# Mutating a minibinder against a SnoaL-like protein from Nocardia

Target: MFPGAACFEIALDTTVGWATAIDGFHPGRSGGVGHLVRGEELGTGFADWLDLCATDPDFRDTLTIIVSDSAPDVLGRIRVLGAHATAHDHRVTVTYDEVILERAHPSADR

Starting binder: PPNIPPHTEEGKKYLRAKVLRSKMRDIRAEMRKVFREYRAKGELGSEEYKSAMAMLQAFLRKNRRMLAAV

Modelled complex:
């Protein structure tokens, strides 16, 4: 999806955490299931969102995954529309309505 | 916080409102951080600053609208 991807920043409007791996976020599909492996630190906003998702199966929000290489330069963004998450330890499963990929513009995204 | 069971409709509304208020606090904190950063650089007139603040204000409007619907 993004060659050279090394870092994944997780945002719910603003940054709430990080992931070491992602999978299953496919653009052009009507609905799907993605996975991410969250980092050791769980930001308060991420924890609160997971708690709400665990309680309210109808809650949806937009999750943005900001993808960077090891330099680090931003390679692009994965916008996960209608996202709902279930967490098991460090593995987070995200059901979604749609994925939009946005390639970074070198000077505009720095 | 009220003693409301979380899996009732009342409990879900309470948790949704809590999350939305927390997001708005985080957005406002980011706005203050961006203001301080660009002020320190003497760049409060820059298009980069204006674009960043416009985006954060749009997030606030979205979350305020969602909170009103709870």
């Amino acid at each position: 999806m993004f060659p050279g991807a090394a870092c994944f920043e997780i945002a719910l409007d603003t940054t709430v955490g990080w992931a070491t791996a992602i999978d299953g976020f496919h653009p052009g599909r009507s609905g799907g299931v993605g996975h991410l492996v969250r980092g050791e630190e769980l930001g308060t906003g991420f924890a609160d969102w997971l708690d709400l998702c665990a309680t309210d199966p109808d809650f949806r929000d937009t999750l943005t995954i900001i993808v960077s290489d090891s330099a680090p330069d931003v390679l692009g963004r994965i916008r996960v529309l209608g996202a709902h998450a279930t967490a098991h330890d460090h593995r987070v499963t995200v059901t979604y309505d749609e994925v939009i990929l946005e390639r970074a513009h070198p000077s505009a995204d720095r | 916080p009220p003693n409301i069971p979380p899996h009732t409709e009342e409990g879900k509304k309470y948790l949704r409102a809590k999350v939305l208020r927390s997001k708005m606090r985080d957005i406002r904190a980011e706005m203050r951080k961006v203001f301080r950063e660009y002020r320190a650089k003497g760049e409060l007139g820059s298009e980069e600053y204006k674009s960043a603040m416009a985006m954060l204000q749009a997030f606030l409007r979205k979350n305020r609208r969602m909170l009103a619907a709870v």

Every gain, loss and tie described here, like every structure, is computed rather than measured.

## Met66Arg

How would binding shift if the binder took on Met66Arg? It is predicted to strengthen greatly. Met66, in helix 2, has no stable contact. Arginine reaches a target loop, packing against Phe59, hydrogen-bonding to the Arg60 backbone and forming a salt bridge with Asp61. Its length and charge probably suit this acidic site. The variant becomes the incumbent, the design to beat and build on.

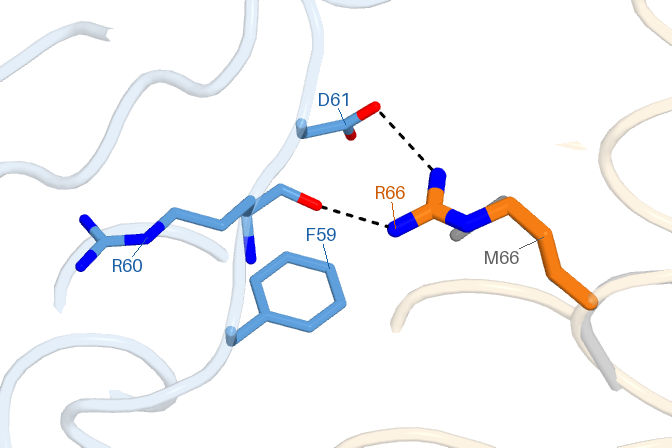
Met66Arg beside target Phe59, Arg60 and Asp61, with the old side chain gray, the new orange and target residues blue. Each close-up shows one of several predicted models, with close polar atoms joined by dashes; the text counts only contacts that most of the models share.

## Glu30Arg and Leu56Ala

Can you tell how binding responds to Glu30Arg with Leu56Ala? The prediction hardly moves, so the incumbent stays. Position 30, in helix 1, loosens its packing on target Thr14, while position 56, in helix 2, loses a faint touch there. Neither contact seems decisive.

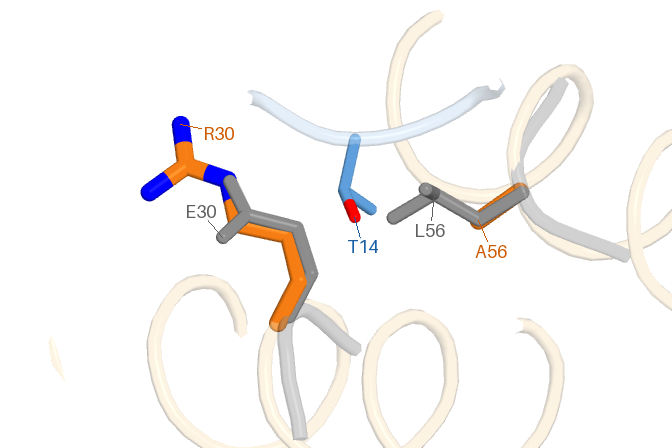
Glu30Arg and Leu56Ala near target Thr14.

## Leu15Arg

Consider Leu15Arg: does it raise, lower or preserve binding? It lowers predicted binding sharply and is discarded. Leu15, in helix 1, packs against target Thr55, whereas the variant cannot be placed reliably. This design may depend on that nonpolar contact.

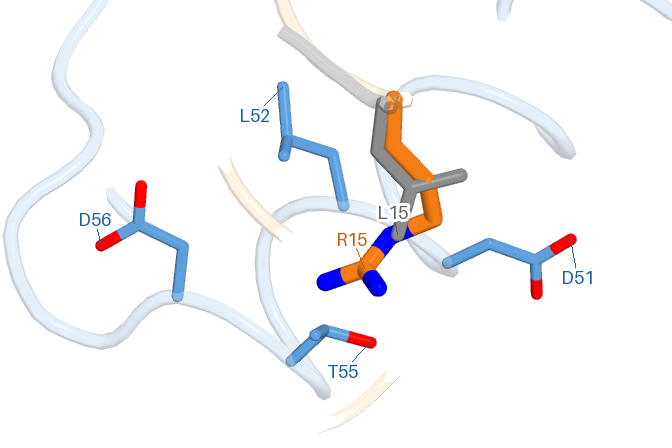
Leu15Arg overlaid on the earlier pose, near target Asp51, Leu52, Thr55 and Asp56.

## Asn63Tyr

Does Asn63Tyr leave binding unchanged? No, predicted binding falls steeply, and asparagine stays. Asn63, in helix 2, hydrogen-bonds to target Asp13. The variant has no dependable pose, perhaps because a bulky ring cannot fit where the small amide does.

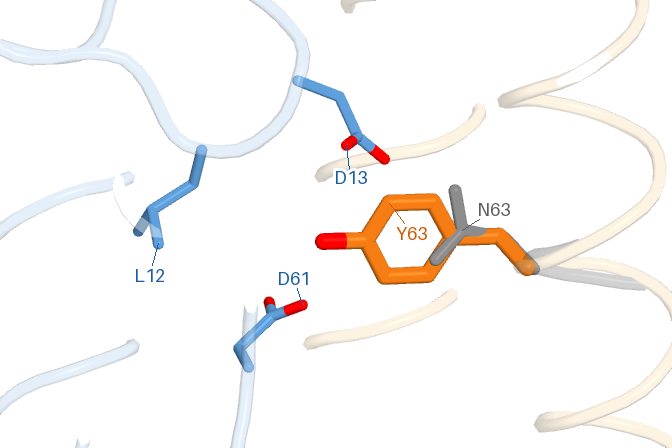
Asn63Tyr overlaid on the earlier pose, near target Leu12, Asp13 and Asp61.

## Lys18Glu

What happens if Lys18Glu is introduced? Predicted binding drops heavily, and the mutation is rejected. Lys18, in helix 1, only grazes target Asp48, yet with glutamate the pose becomes uncertain. Repulsion between the acids is a plausible cause.

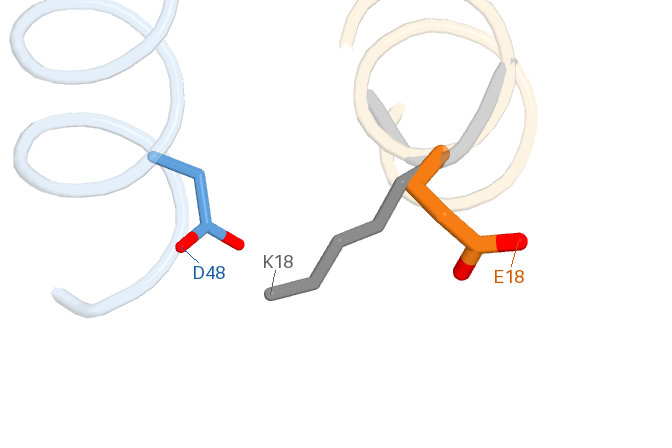
Lys18Glu overlaid on the earlier pose, near target Asp48.

## Ile27Met and Phe59Arg

How would binding shift with Ile27Met and Phe59Arg? It would likely weaken greatly, so neither is kept. Both original residues, in helices 1 and 2 respectively, pack against target Asp13. Met27 only skims it. Arg59 retains the packing and hydrogen-bonds to the backbone of target Asp13 and Arg110, but approaches the like-charged target Arg79. Binder Lys62 also loses its salt bridge, and Lys23 its packing. The blame cannot be divided.

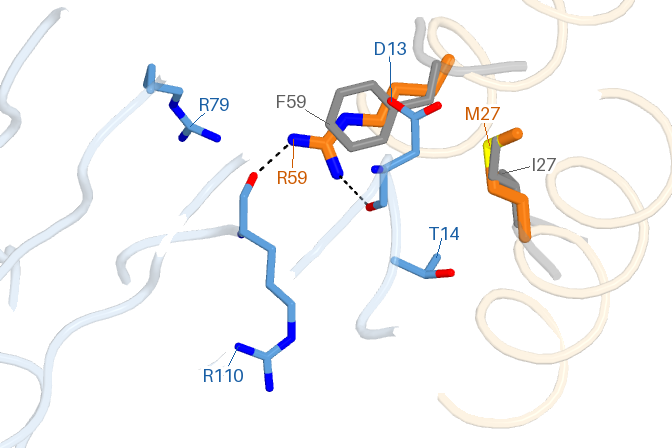
Phe59Arg and Ile27Met with target Asp13, Thr14, Arg79 and Arg110.

## Asp26Asn

Can you say which way Asp26Asn moves binding? Upward, in the prediction, making this the incumbent. Both side chains merely brush target Thr14 from helix 1, so contacts do not explain the gain. Removing a negative charge facing an acidic surface may help.

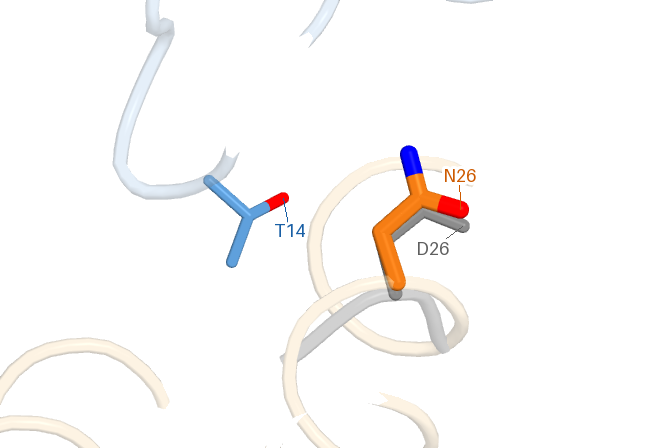
Asp26Asn near target Thr14.

## Pro6Ala

Take Pro6Ala: is binding raised, lowered or preserved? It is predicted to be roughly preserved, and proline stays. Either residue in this binder loop just grazes target Thr55, suggesting that the ring contributes little.

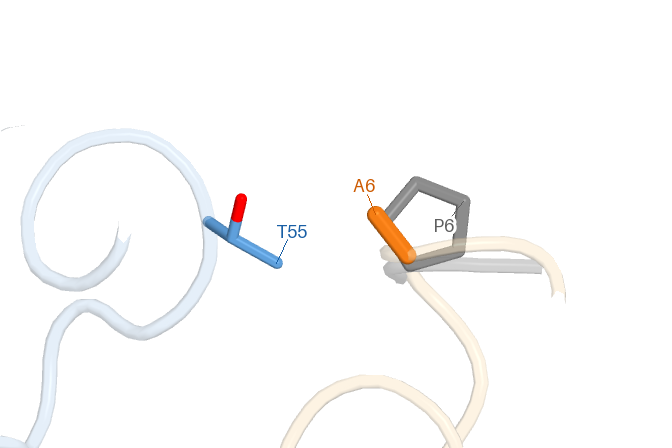
Pro6Ala near target Thr55.

## Ile27Thr and Phe59Ile

Do Ile27Thr and Phe59Ile leave binding unchanged? No, predicted binding declines, and both are dropped. Position 27 trades packing on target Asp13 for a faint touch on Thr14, while Ile59 still meets Asp13. Binder Lys23 and Arg66 each lose some packing. The smaller side chains may together support the interface less well.

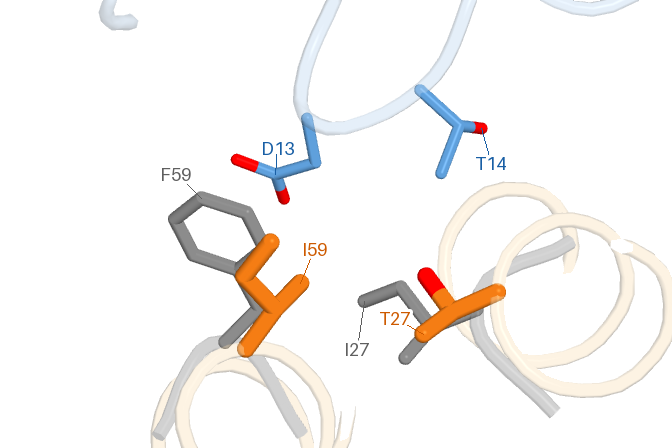
Ile27Thr and Phe59Ile with target Asp13 and Thr14.

## Val19Tyr and Ala58Ser

What follows from introducing Val19Tyr and Ala58Ser? Predicted binding increases, and both enter the incumbent. Val19, in helix 1, packs against target Asp48 and Leu52. Tyrosine also reaches target Leu12, Trp49, Phe59 and Asp61, hydrogen-bonding to the last, although binder Arg66 stops packing on target Phe59. A ring with a polar tip seems suited to this hydrophobic patch edged by acids. Position 58, in helix 2, makes no lasting contact either way, so tyrosine is the likelier cause, though it is not tested alone.

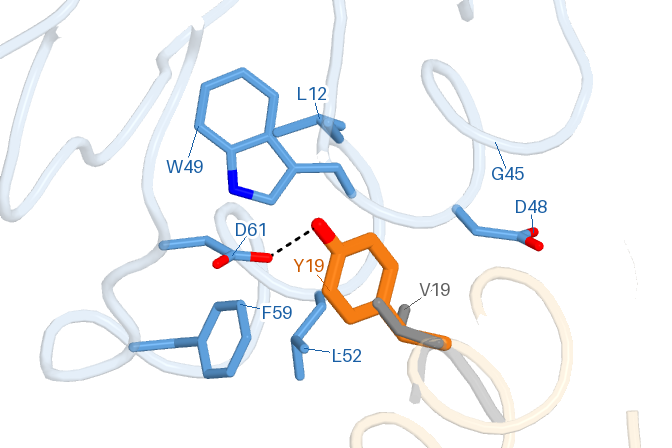
Val19Tyr among target Leu12, Gly45, Asp48, Trp49, Leu52, Phe59 and Asp61.

## Asn26Ser and Ile27Asp

How would binding shift with Asn26Ser and Ile27Asp? It would probably weaken, so the incumbent holds. Ser26 keeps a light touch on target Thr14 but loses that on Gly45. Asp27 packs against target Asp13 as isoleucine does, now bringing like charges together. Repulsion is plausible, but the mutations are not separated.

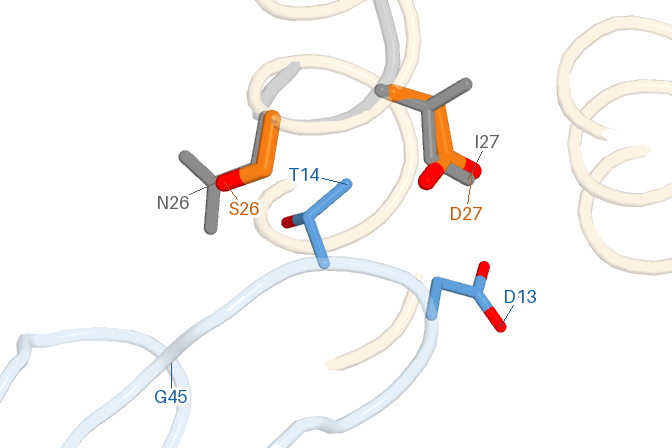
Ile27Asp and Asn26Ser near target Asp13, Thr14 and Gly45.

## Lys62Asp

Can you tell how Lys62Asp affects binding? The prediction stays about level, and lysine remains. Aspartate gives up the salt bridge from helix 2 to target Asp13 and makes no stable contact. That bridge appears dispensable, perhaps because other binder residues still hold Asp13.

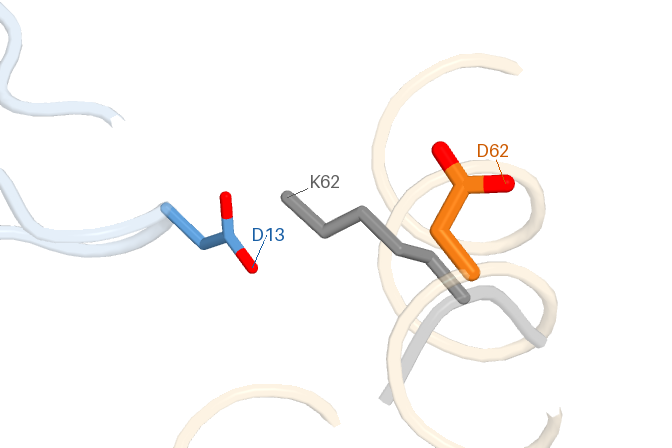
Lys62Asp near target Asp13.

## Glu30Arg and Arg66Tyr

Consider Glu30Arg with Arg66Tyr: does binding rise, fall or hold? It is predicted to fall, and the variant is discarded. Position 30 still packs against target Thr14, but Tyr66 loses arginine's bonds to target Asp61 and the Arg60 backbone. Binder Ile27 also slips off target Asp13. Since Glu30Arg appears in an earlier neutral pair, Arg66Tyr is the stronger suspect.

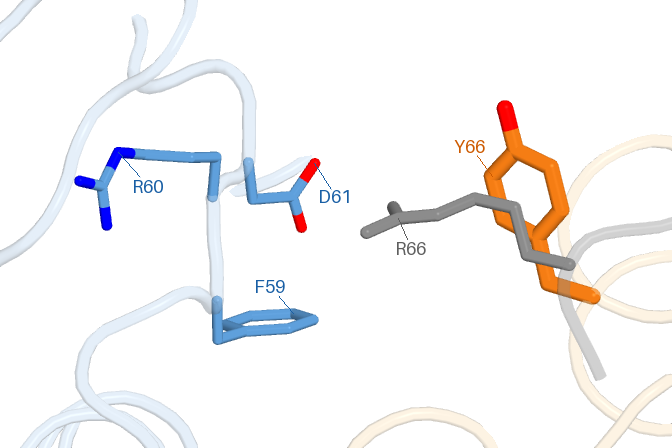
Arg66Tyr near target Phe59, Arg60 and Asp61.

## Arg16Gln

Does Arg16Gln leave binding unchanged? Yes, the prediction is much the same, so arginine stays. Glutamine, in helix 1, loses the salt bridge to target Asp56 but keeps the packing on target Leu52 and Phe59. Charge seems optional here.

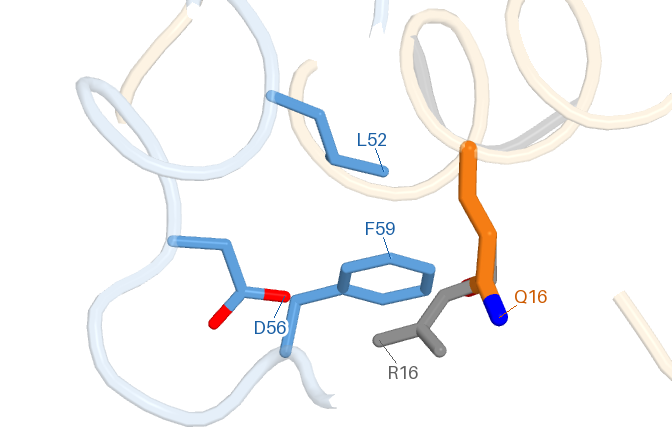
Arg16Gln with target Leu52, Asp56 and Phe59.

## Leu15Arg on the current incumbent

What happens if Leu15Arg is introduced now? Predicted binding increases, giving a new incumbent. Leucine's packing on target Thr55 gives way to light touches on Asp51, Leu52 and Thr55. Binder Pro6 settles against Thr55, while Tyr19 loses its packing on target Leu12 and Asp61.

The contacts do not explain the reversal from the earlier attempt. The binder has since acquired Asn26, Tyr19 and Ser58, which may secure it enough for a positive charge near target Asp51 to pay off.

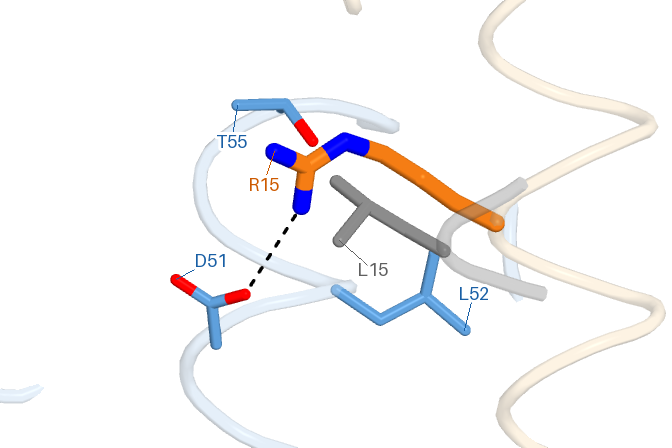
Leu15Arg with target Asp51, Leu52 and Thr55.

## Tyr19His and Phe59Asn

How would binding shift with Tyr19His and Phe59Asn? It would likely weaken drastically, and neither is kept. Tyr19 covers the target's hydrophobic patch and hydrogen-bonds to Asp61, while binder Phe59 rests on target Asp13. With smaller, more polar replacements, no reliable pose emerges. Either loss, or both, could be responsible.

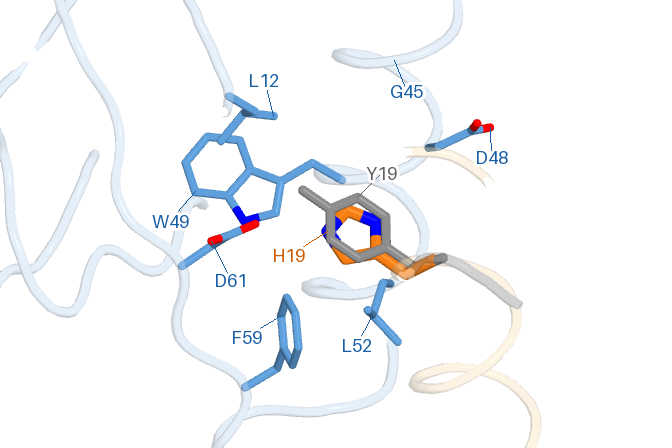
Tyr19His overlaid on the earlier pose, among target Leu12, Gly45, Asp48, Trp49, Leu52, Phe59 and Asp61.

## Ile27Thr

Can you say how binding responds to Ile27Thr alone? It is predicted to change little, so isoleucine stays. Both residues only skim target Asp13 and Thr14, and binder Arg15 gains a hydrogen bond to the target's Asp51 backbone without evident benefit. This hints that Phe59Ile drives the earlier paired loss, although the background differs.

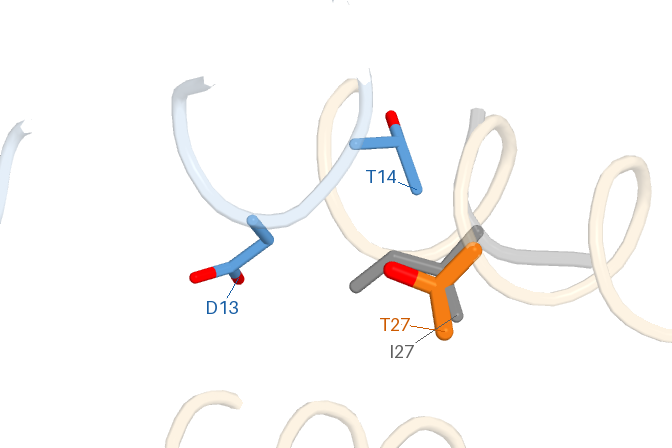
Ile27Thr near target Asp13 and Thr14.

## Phe59Met

Take Phe59Met: does it raise, lower or preserve binding? It lowers predicted binding and is rejected. Both side chains pack against target Asp13, so the contacts offer no explanation. A rigid, flat ring may fit better than a flexible chain, consistent with every variant that replaces it faring worse.

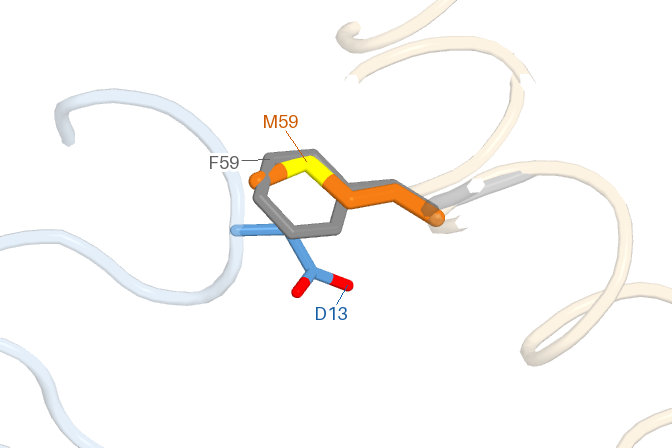
Phe59Met against target Asp13.

## Lys23Thr

Does Lys23Thr leave binding unchanged? No, predicted binding plunges, and lysine stays. From helix 1, Lys23 packs against target Leu12 and Asp13 and forms salt bridges with Asp13 and Asp61. Short, neutral threonine makes no stable contact. The pose shifts, and binder Arg66 loses its backbone hydrogen bond and Pro6 its packing, suggesting that Lys23 anchors the arrangement.

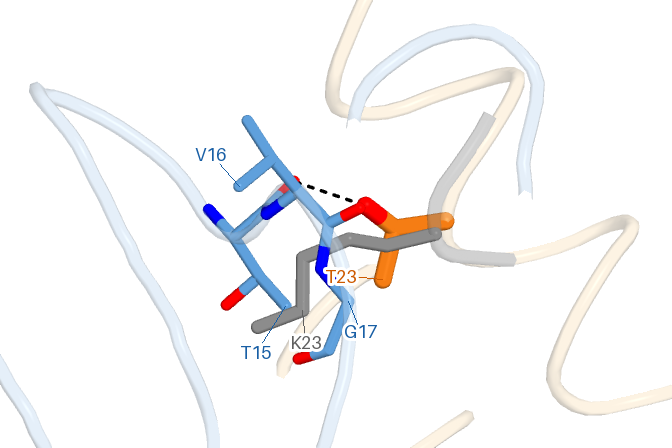
Lys23Thr with the old binder overlaid on the new pose, near target Thr15, Val16 and Gly17.

## What this target wants from a binder

The best design carries Leu15Arg, Val19Tyr, Asp26Asn, Ala58Ser and Met66Arg. It is predicted to bind far better than the start, with a confidently modelled interface.

Final binder: PPNIPPHTEEGKKYRRAKYLRSKMRNIRAEMRKVFREYRAKGELGSEEYKSAMAMLQSFLRKNRRRLAAV

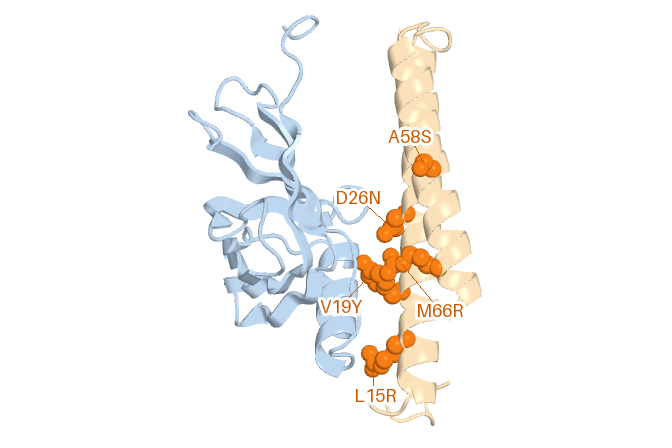
The final complex, with the target pale blue, the binder pale orange and side chains that differ from the start as orange spheres.

The predictions favor long, positive side chains at binder positions 23 and 66, engaging the target's acidic loops at Asp13 and Asp61. They favor tyrosine at 19, spanning target Trp49, Leu52 and Phe59, with phenylalanine at 59 and a small hydrogen-bonding residue at 63, both against target Asp13. Neutral asparagine is preferred to aspartate at 26, and arginine at 15 helps only in the later background.

They disfavor an acid at binder position 18 and probably at 27, bulk at 63, a short neutral residue at 23 and losing the ring at 59. Salt bridges are not equally valuable: those from binder Arg16 and Lys62 can each be removed at little predicted cost.